Side-chain substitutions in a minibinder against a bacterial nuclear transport factor 2 family protein

The target is a bacterial nuclear transport factor 2 family protein, with the sequence: MTEDEARSFAADWIEAWNSHDLDRIMTHYAEDLVLVSPIAAQLLNDPAGIVRGKDSLREYFQKGLNAFPQLRFDLIEVMRGLSSIVLYYKNQKGTKSGEFMELNPQRKITRVVANYSA

The starting minibinder has the sequence: SLVERFFRELRRRSRRDPEFLRVAERFIEIVRGDEEYRADFERILREGDEVDAAFFALMVMYSQDGGSGSPEALQSLVEAAFSIARELAAQ

Co-folded model of the target and the binder:
Amino acid sequence: MTEDEARSFAADWIEAWNSHDLDRIMTHYAEDLVLVSPIAAQLLNDPAGIVRGKDSLREYFQKGLNAFPQLRFDLIEVMRGLSSIVLYYKNQKGTKSGEFMELNPQRKITRVVANYSA
Amino acid sequence: SLVERFFRELRRRSRRDPEFLRVAERFIEIVRGDEEYRADFERILREGDEVDAAFFALMVMYSQDGGSGSPEALQSLVEAAFSIARELAAQ
């Protein structure tokens, strides 16, 4: 990925979340995506912590938007790989998150690993 | 309030398990100390389902407390949130 592609993707992703528009958020994800999260592990009582596919991910994200109507992300940094990025950002409470994202050639997320500050 | 009723029941369920108690008290402290969290959780308990309540609790603990506590203690919080939220909604 170029630096410009990574920054543009990150800005779009952040703006989608800040609009609270679930349809727009979901456009960033591939049909066969996998999300791995410690939240999912506990919520599903499954140490793998996996959410698979757009339908399940949409339900998962809807819960987060419902729980936090003031949810807002501010990008701190975007880091790029060959076909991956890391988004480092903070929420409205100042809490930091890091998300590793693998992207397909159409720049849709195929795998995301969610990480939260200690 | 529904939030204070949730807290009372959460304390009752956690009082004999030190690891669960520590996680429960941290959750209570964080939510009580933040007016937005209190309002959000009150709405969730009134209008949401038990999954909404558990998700809120997990997000609070991971975002504000770094997910501290054993996996077992956090799971106890999740299961308590399911159960208490269902009981409050059923009345």

Every structure and effect described here rests on computational prediction, not measurement.

The first step, S63→L, probably enhances recognition of the target, according to the model. Both residues make a backbone hydrogen bond to target T95, but the serine rests against T95 whereas the leucine reaches target Y116. A larger nonpolar side chain plausibly suits that aromatic neighbour better. This variant becomes the running best.

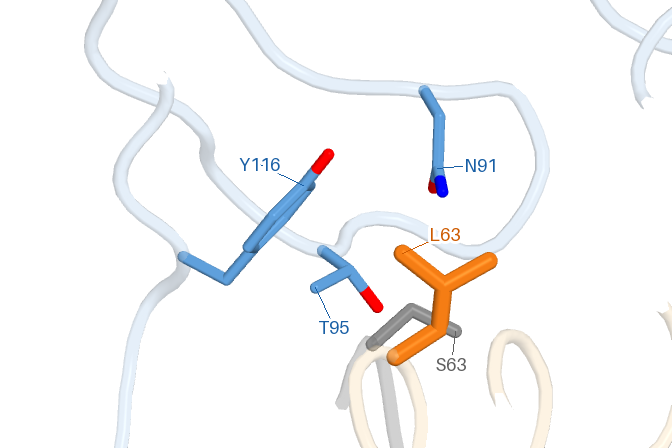
S63→L beside target N91, T95 and Y116, with the old side chain in gray, the new one in orange and target residues in blue. Dashes in these pictures mark polar contacts in a single prediction; the description keeps to bonds found in a majority of the models.

For the Q64→M variant, predicted affinity declines sharply. The glutamine only grazes target K93 and T95, and with methionine the binder cannot be placed reliably on the target, so there are no new contacts to explain the loss. The substitution is set aside.

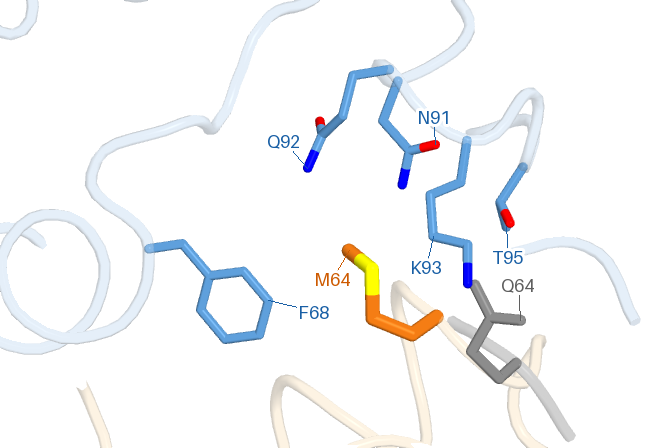
Q64→M with target F68, N91, Q92, K93 and T95.

Carrying Y37→F, D40→S, Q64→M and F82→K, the binder is expected to bind better than the running best. Binder F37 keeps the tyrosine's contacts with target F68 and K93, while position 40 trades contact with target P69 for a hydrogen bond to the backbone of target A67. Binder M64 lies against target K93, position 82 stays at the fringe of target L43, and binder V51 leaves target K63. No single substitution can take the credit, although the effect of M64 evidently depends on its context. All four are carried forward.

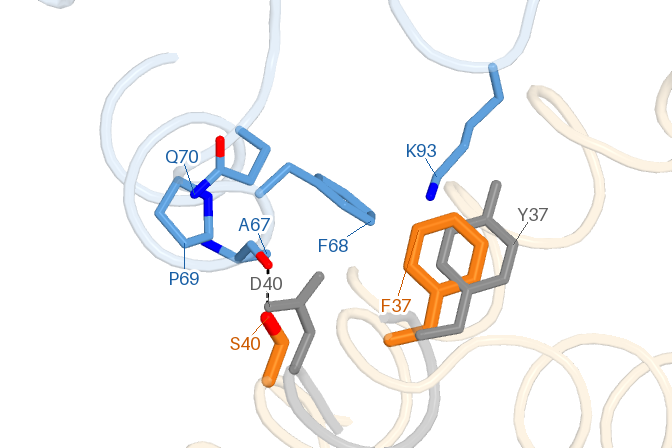
Y37→F and D40→S with target A67, F68, P69, Q70 and K93.

With L74→M, the modelled binder holds the target about as firmly as before. Methionine settles against target Q42, which the leucine only brushes, but the fuller contact brings no clear benefit, and leucine stays.

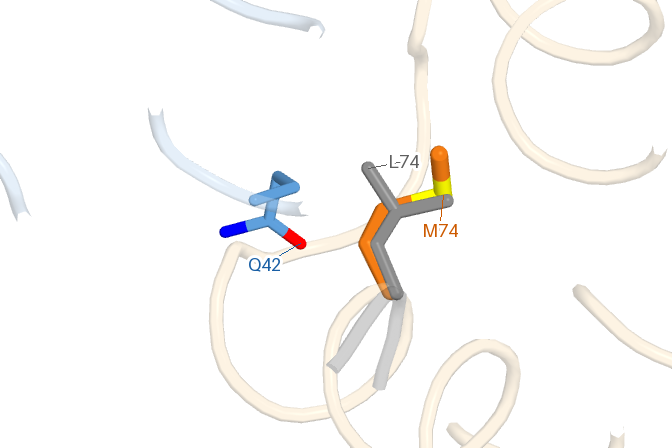
L74→M beside target Q42.

Following S70→A, the target is predicted to be bound about as well as by the running best. Neither residue at this binder loop position has a lasting contact with the target, which may be why the hydroxyl is dispensable. The substitution is not kept.

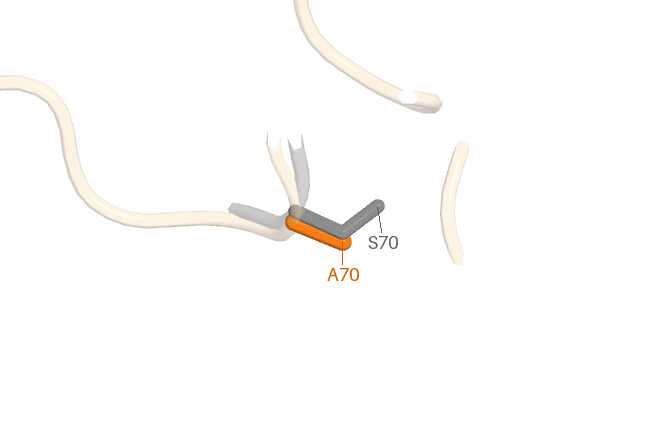
S70→A, with no target residue near enough to be drawn.

The R38→Y variant gives roughly unchanged predicted affinity. Although position 38 follows the binder's interface residue F37 in helix 3, neither arginine nor tyrosine engages the target steadily. The running best stands.

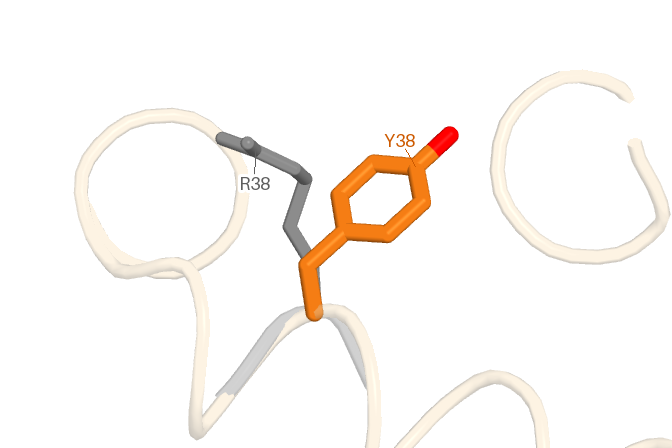
R38→Y, with no target residue close enough to show.

Per the model, L21→A together with E79→R probably enhances recognition of the target. These positions, in helices 2 and 5, make no steady target contact before or after. Elsewhere, binder P71 and Q75 each gain a hydrogen bond with target Q42, both involving backbone atoms. A small adjustment of helix 5 could be responsible, but the two substitutions cannot be told apart in their effects. Both enter the running best.

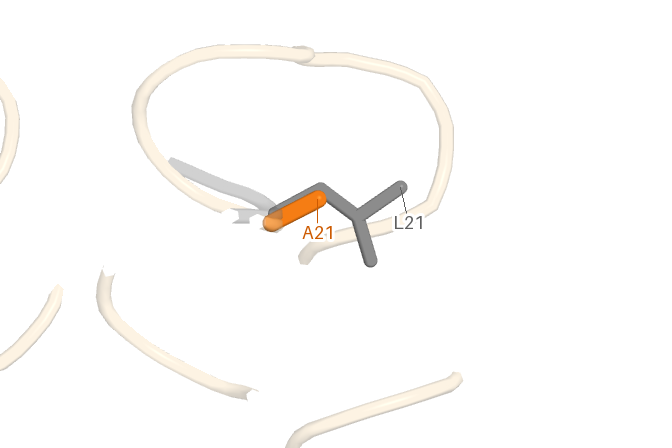
L21→A, with no target residue in drawing range.

For L74→M on this new background, computed affinity holds steady. Leucine now sits against target Q42 itself, and methionine does the same, so the two appear interchangeable here. Leucine is again retained.

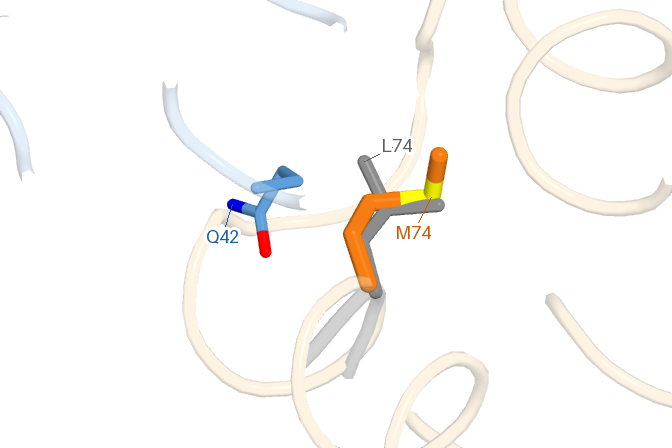
L74→M with target Q42.

Carrying V3→A, L63→Y, M64→R and K82→F, the binder is predicted to bind far worse than the running best. Binder Y63 keeps the leucine's contacts and adds target F68, L71 and N91, and binder V51 regains target K63, while A3 and F82 make no steady contact. Binder R64 lies against target K93 as the methionine does, but puts one positive charge beside another, and binder Q75 loses hydrogen bonds to target Q42. Either change might outweigh the added packing, though this step isolates neither. The set is dropped.

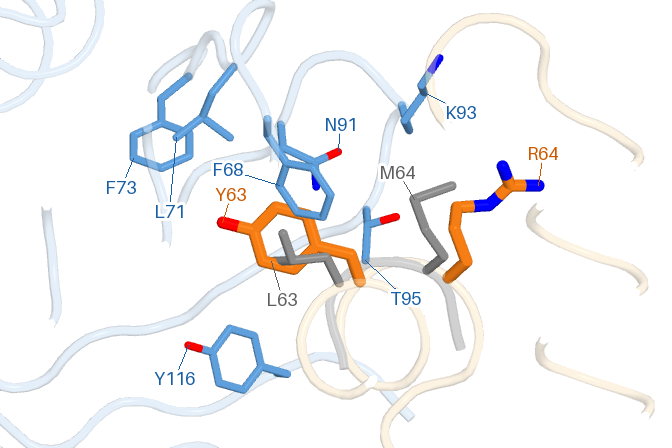
L63→Y and M64→R with target F68, L71, N91, K93, T95 and Y116.

With V51→L and D52→Y in helix 4, the binder is expected to hold the target about as firmly as the running best does. Leucine makes fuller contact with target L43, while tyrosine replaces the salt bridge to target K63 with packing and a hydrogen bond to that lysine's backbone. Binder D49 picks up a salt bridge to the same lysine, binder S40 takes over from I44 in lying against target A67, and binder L63 reaches target I39. Gains and losses seem to cancel, and neither substitution is kept.

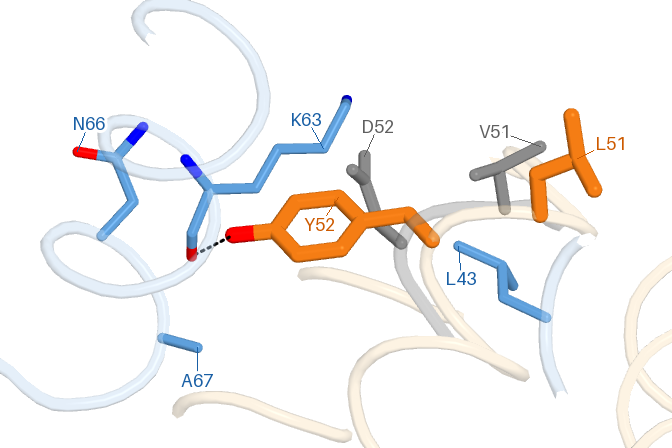
V51→L and D52→Y with target L43, K63, N66 and A67.

Following D34→V and F37→W, the target is predicted to be bound much more weakly. Valine removes the salt bridge from a binder loop to target K93 and offers no contact in return. Tryptophan still meets target F68 and K93, so the lost charge pair is the more visible explanation, although the bulkier ring may also cost something. Both are discarded.

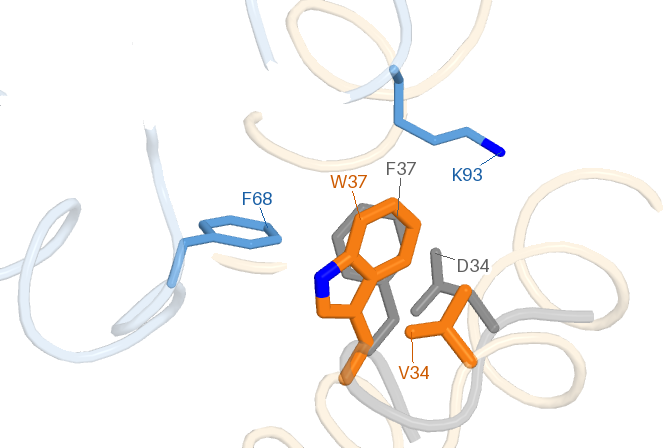
D34→V and F37→W with target F68 and K93.

The variant with E36→T and F37→I shows a loss of predicted affinity. Threonine preserves contact with target Q70 but not the glutamate's salt bridge to target K93, and isoleucine touches target F68 but no longer K93. The lysine thus loses both a charged partner and a ring to lie against, which plausibly explains the decline. The running best is unchanged.

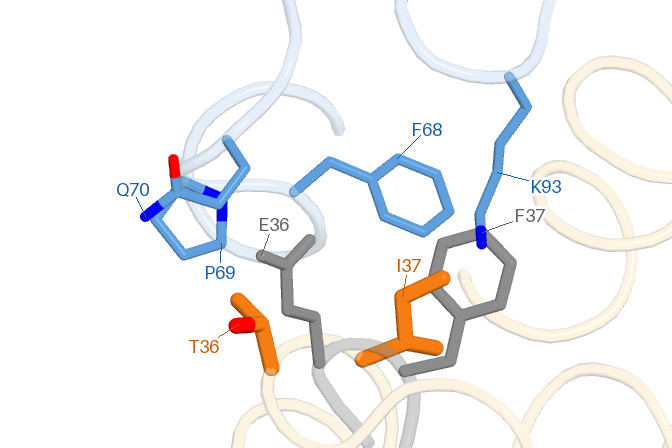
E36→T and F37→I with target F68, P69, Q70 and K93.

According to the model, combining E36→D, F37→L, R43→K and V78→I probably impairs recognition of the target. Aspartate keeps the negative charge yet loses the salt bridge to target K93, perhaps because it is too short, and leucine also loses that lysine. Binder K43 lacks the arginine's hydrogen bond to the backbone of target N66. Binder I78 makes closer contact with target Q42, but binder Q75 loses a backbone hydrogen bond there, and binder F56 parts from target F68. The cost cannot be assigned to one substitution, and none is kept.

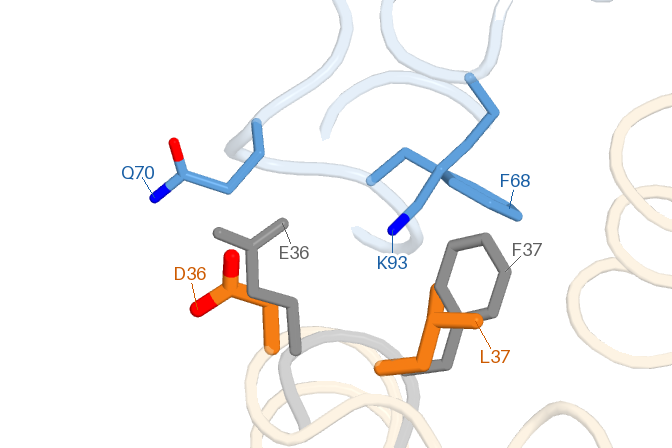
E36→D and F37→L with target F68, Q70 and K93.

For the variant with F37→Y, R43→K, L58→Y and Y62→R, modelled affinity falls steeply. Position 62 gives up its ring's contacts with target P38, I39 and Y116 for a hydrogen bond to the backbone of target S117. Position 58 loses target L43, position 37 loses target K93, and position 43 again loses target N66, while other contacts shift around them. A charged side chain probably suits the largely nonpolar patch at position 62 poorly, but the other substitutions may share the blame. All are set aside.

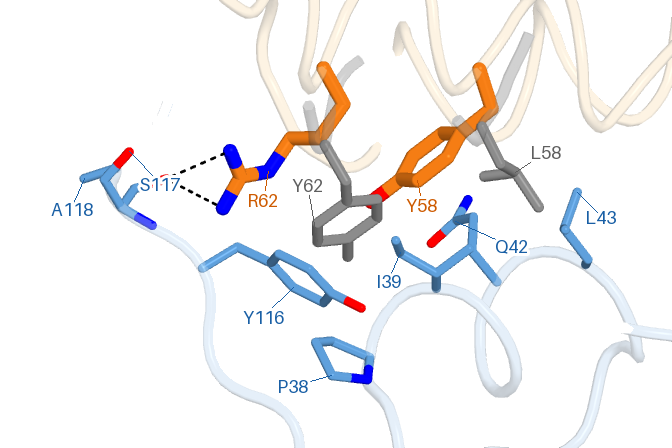
L58→Y and Y62→R with target P38, I39, Q42, L43, Y116 and S117.

Carrying L63→Y alone, the binder is predicted to bind better than the running best. Tyrosine retains the backbone hydrogen bond to target T95 and the contact with target Y116, and extends to target F68, L71 and N91. Binder V51 and F55 gain contacts with target K63 and G64 respectively, while binder S40 loses its hydrogen bond. The progression from serine through leucine to tyrosine suggests a partly aromatic hollow that a large ring fills well. It also implies that the earlier loss with Y63 arises from the accompanying substitutions or their combination with it. Tyrosine is carried forward.

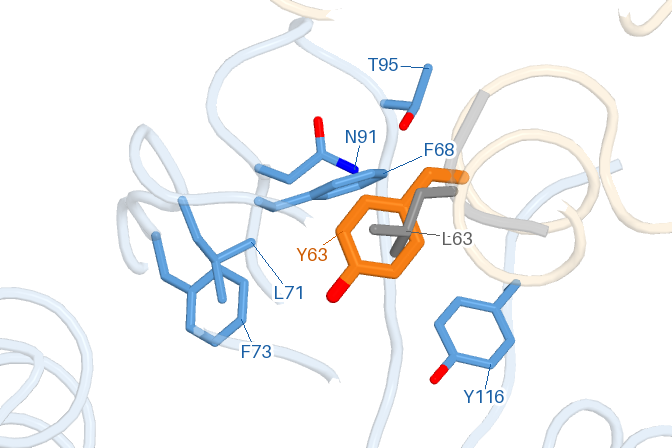
L63→Y with target F68, L71, F73, N91, T95 and Y116.

With Q75→H in helix 5, the modelled binder holds the target less firmly. Histidine keeps the contact with target N45 and the hydrogen bond from its own backbone to target Q42, but loses the glutamine's further bonds to the backbone and side chain of Q42. A flexible amide can donate and accept hydrogen bonds in a geometry the ring apparently cannot match. Glutamine stays.

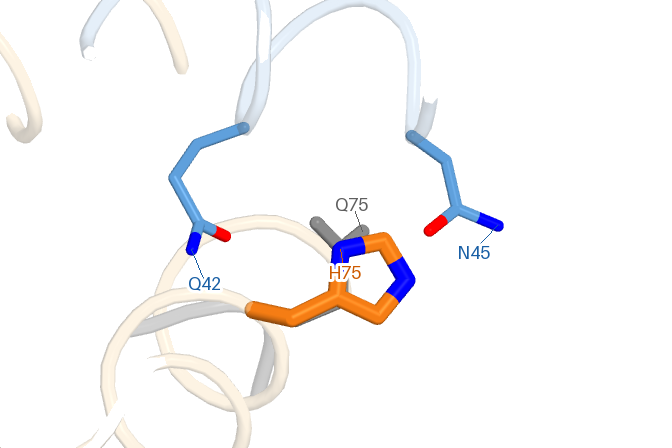
Q75→H with target Q42 and N45.

The best design overall carries L21→A, Y37→F, D40→S, S63→Y, Q64→M, E79→R and F82→K. Its interface is modelled with confidence, and it is predicted to bind far better than the starting design. Its sequence is: SLVERFFRELRRRSRRDPEFARVAERFIEIVRGDEEFRASFERILREGDEVDAAFFALMVMYYMDGGSGSPEALQSLVRAAKSIARELAAQ

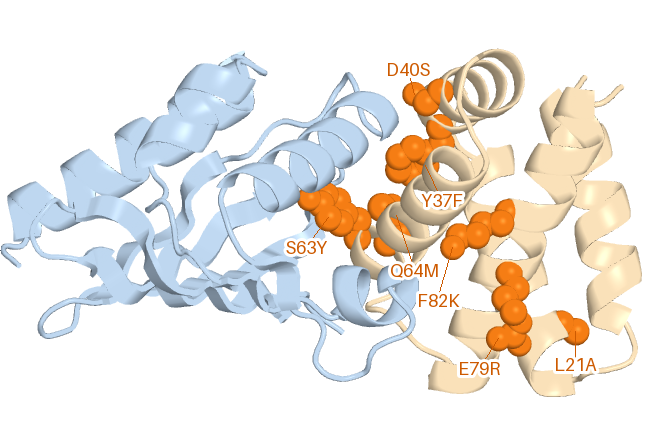
The final complex, with the target in pale blue, the binder in pale orange and side chains that differ from the start as orange spheres.

The predictions favor a binder whose helix 4 presents large nonpolar and aromatic side chains. Binder F55, L58 and Y62 cover the region around target I39, binder F56, M59 and V60 meet target F68, and binder Y63 spans target F68, L71, N91 and Y116. Position 63 gives the clearest evidence, since single substitutions there improve predicted binding. Around this core, the predictions favor surrounding target K93 with acidic D34 and E36, phenylalanine at 37 and an uncharged residue at 64, where methionine is tolerated only alongside other substitutions. They also favor glutamine at 75 for hydrogen bonding to target Q42 and, less certainly, arginine at 43 for the backbone of target N66.

Binder positions 38, 70 and 74, and the pair 51 and 52, tolerate the alternatives tried. The predictions argue against histidine at 75 and, on the evidence of combined substitutions only, against removing or shortening the acidic side chains near target K93, making position 37 aliphatic, or placing arginine at 62 or 64.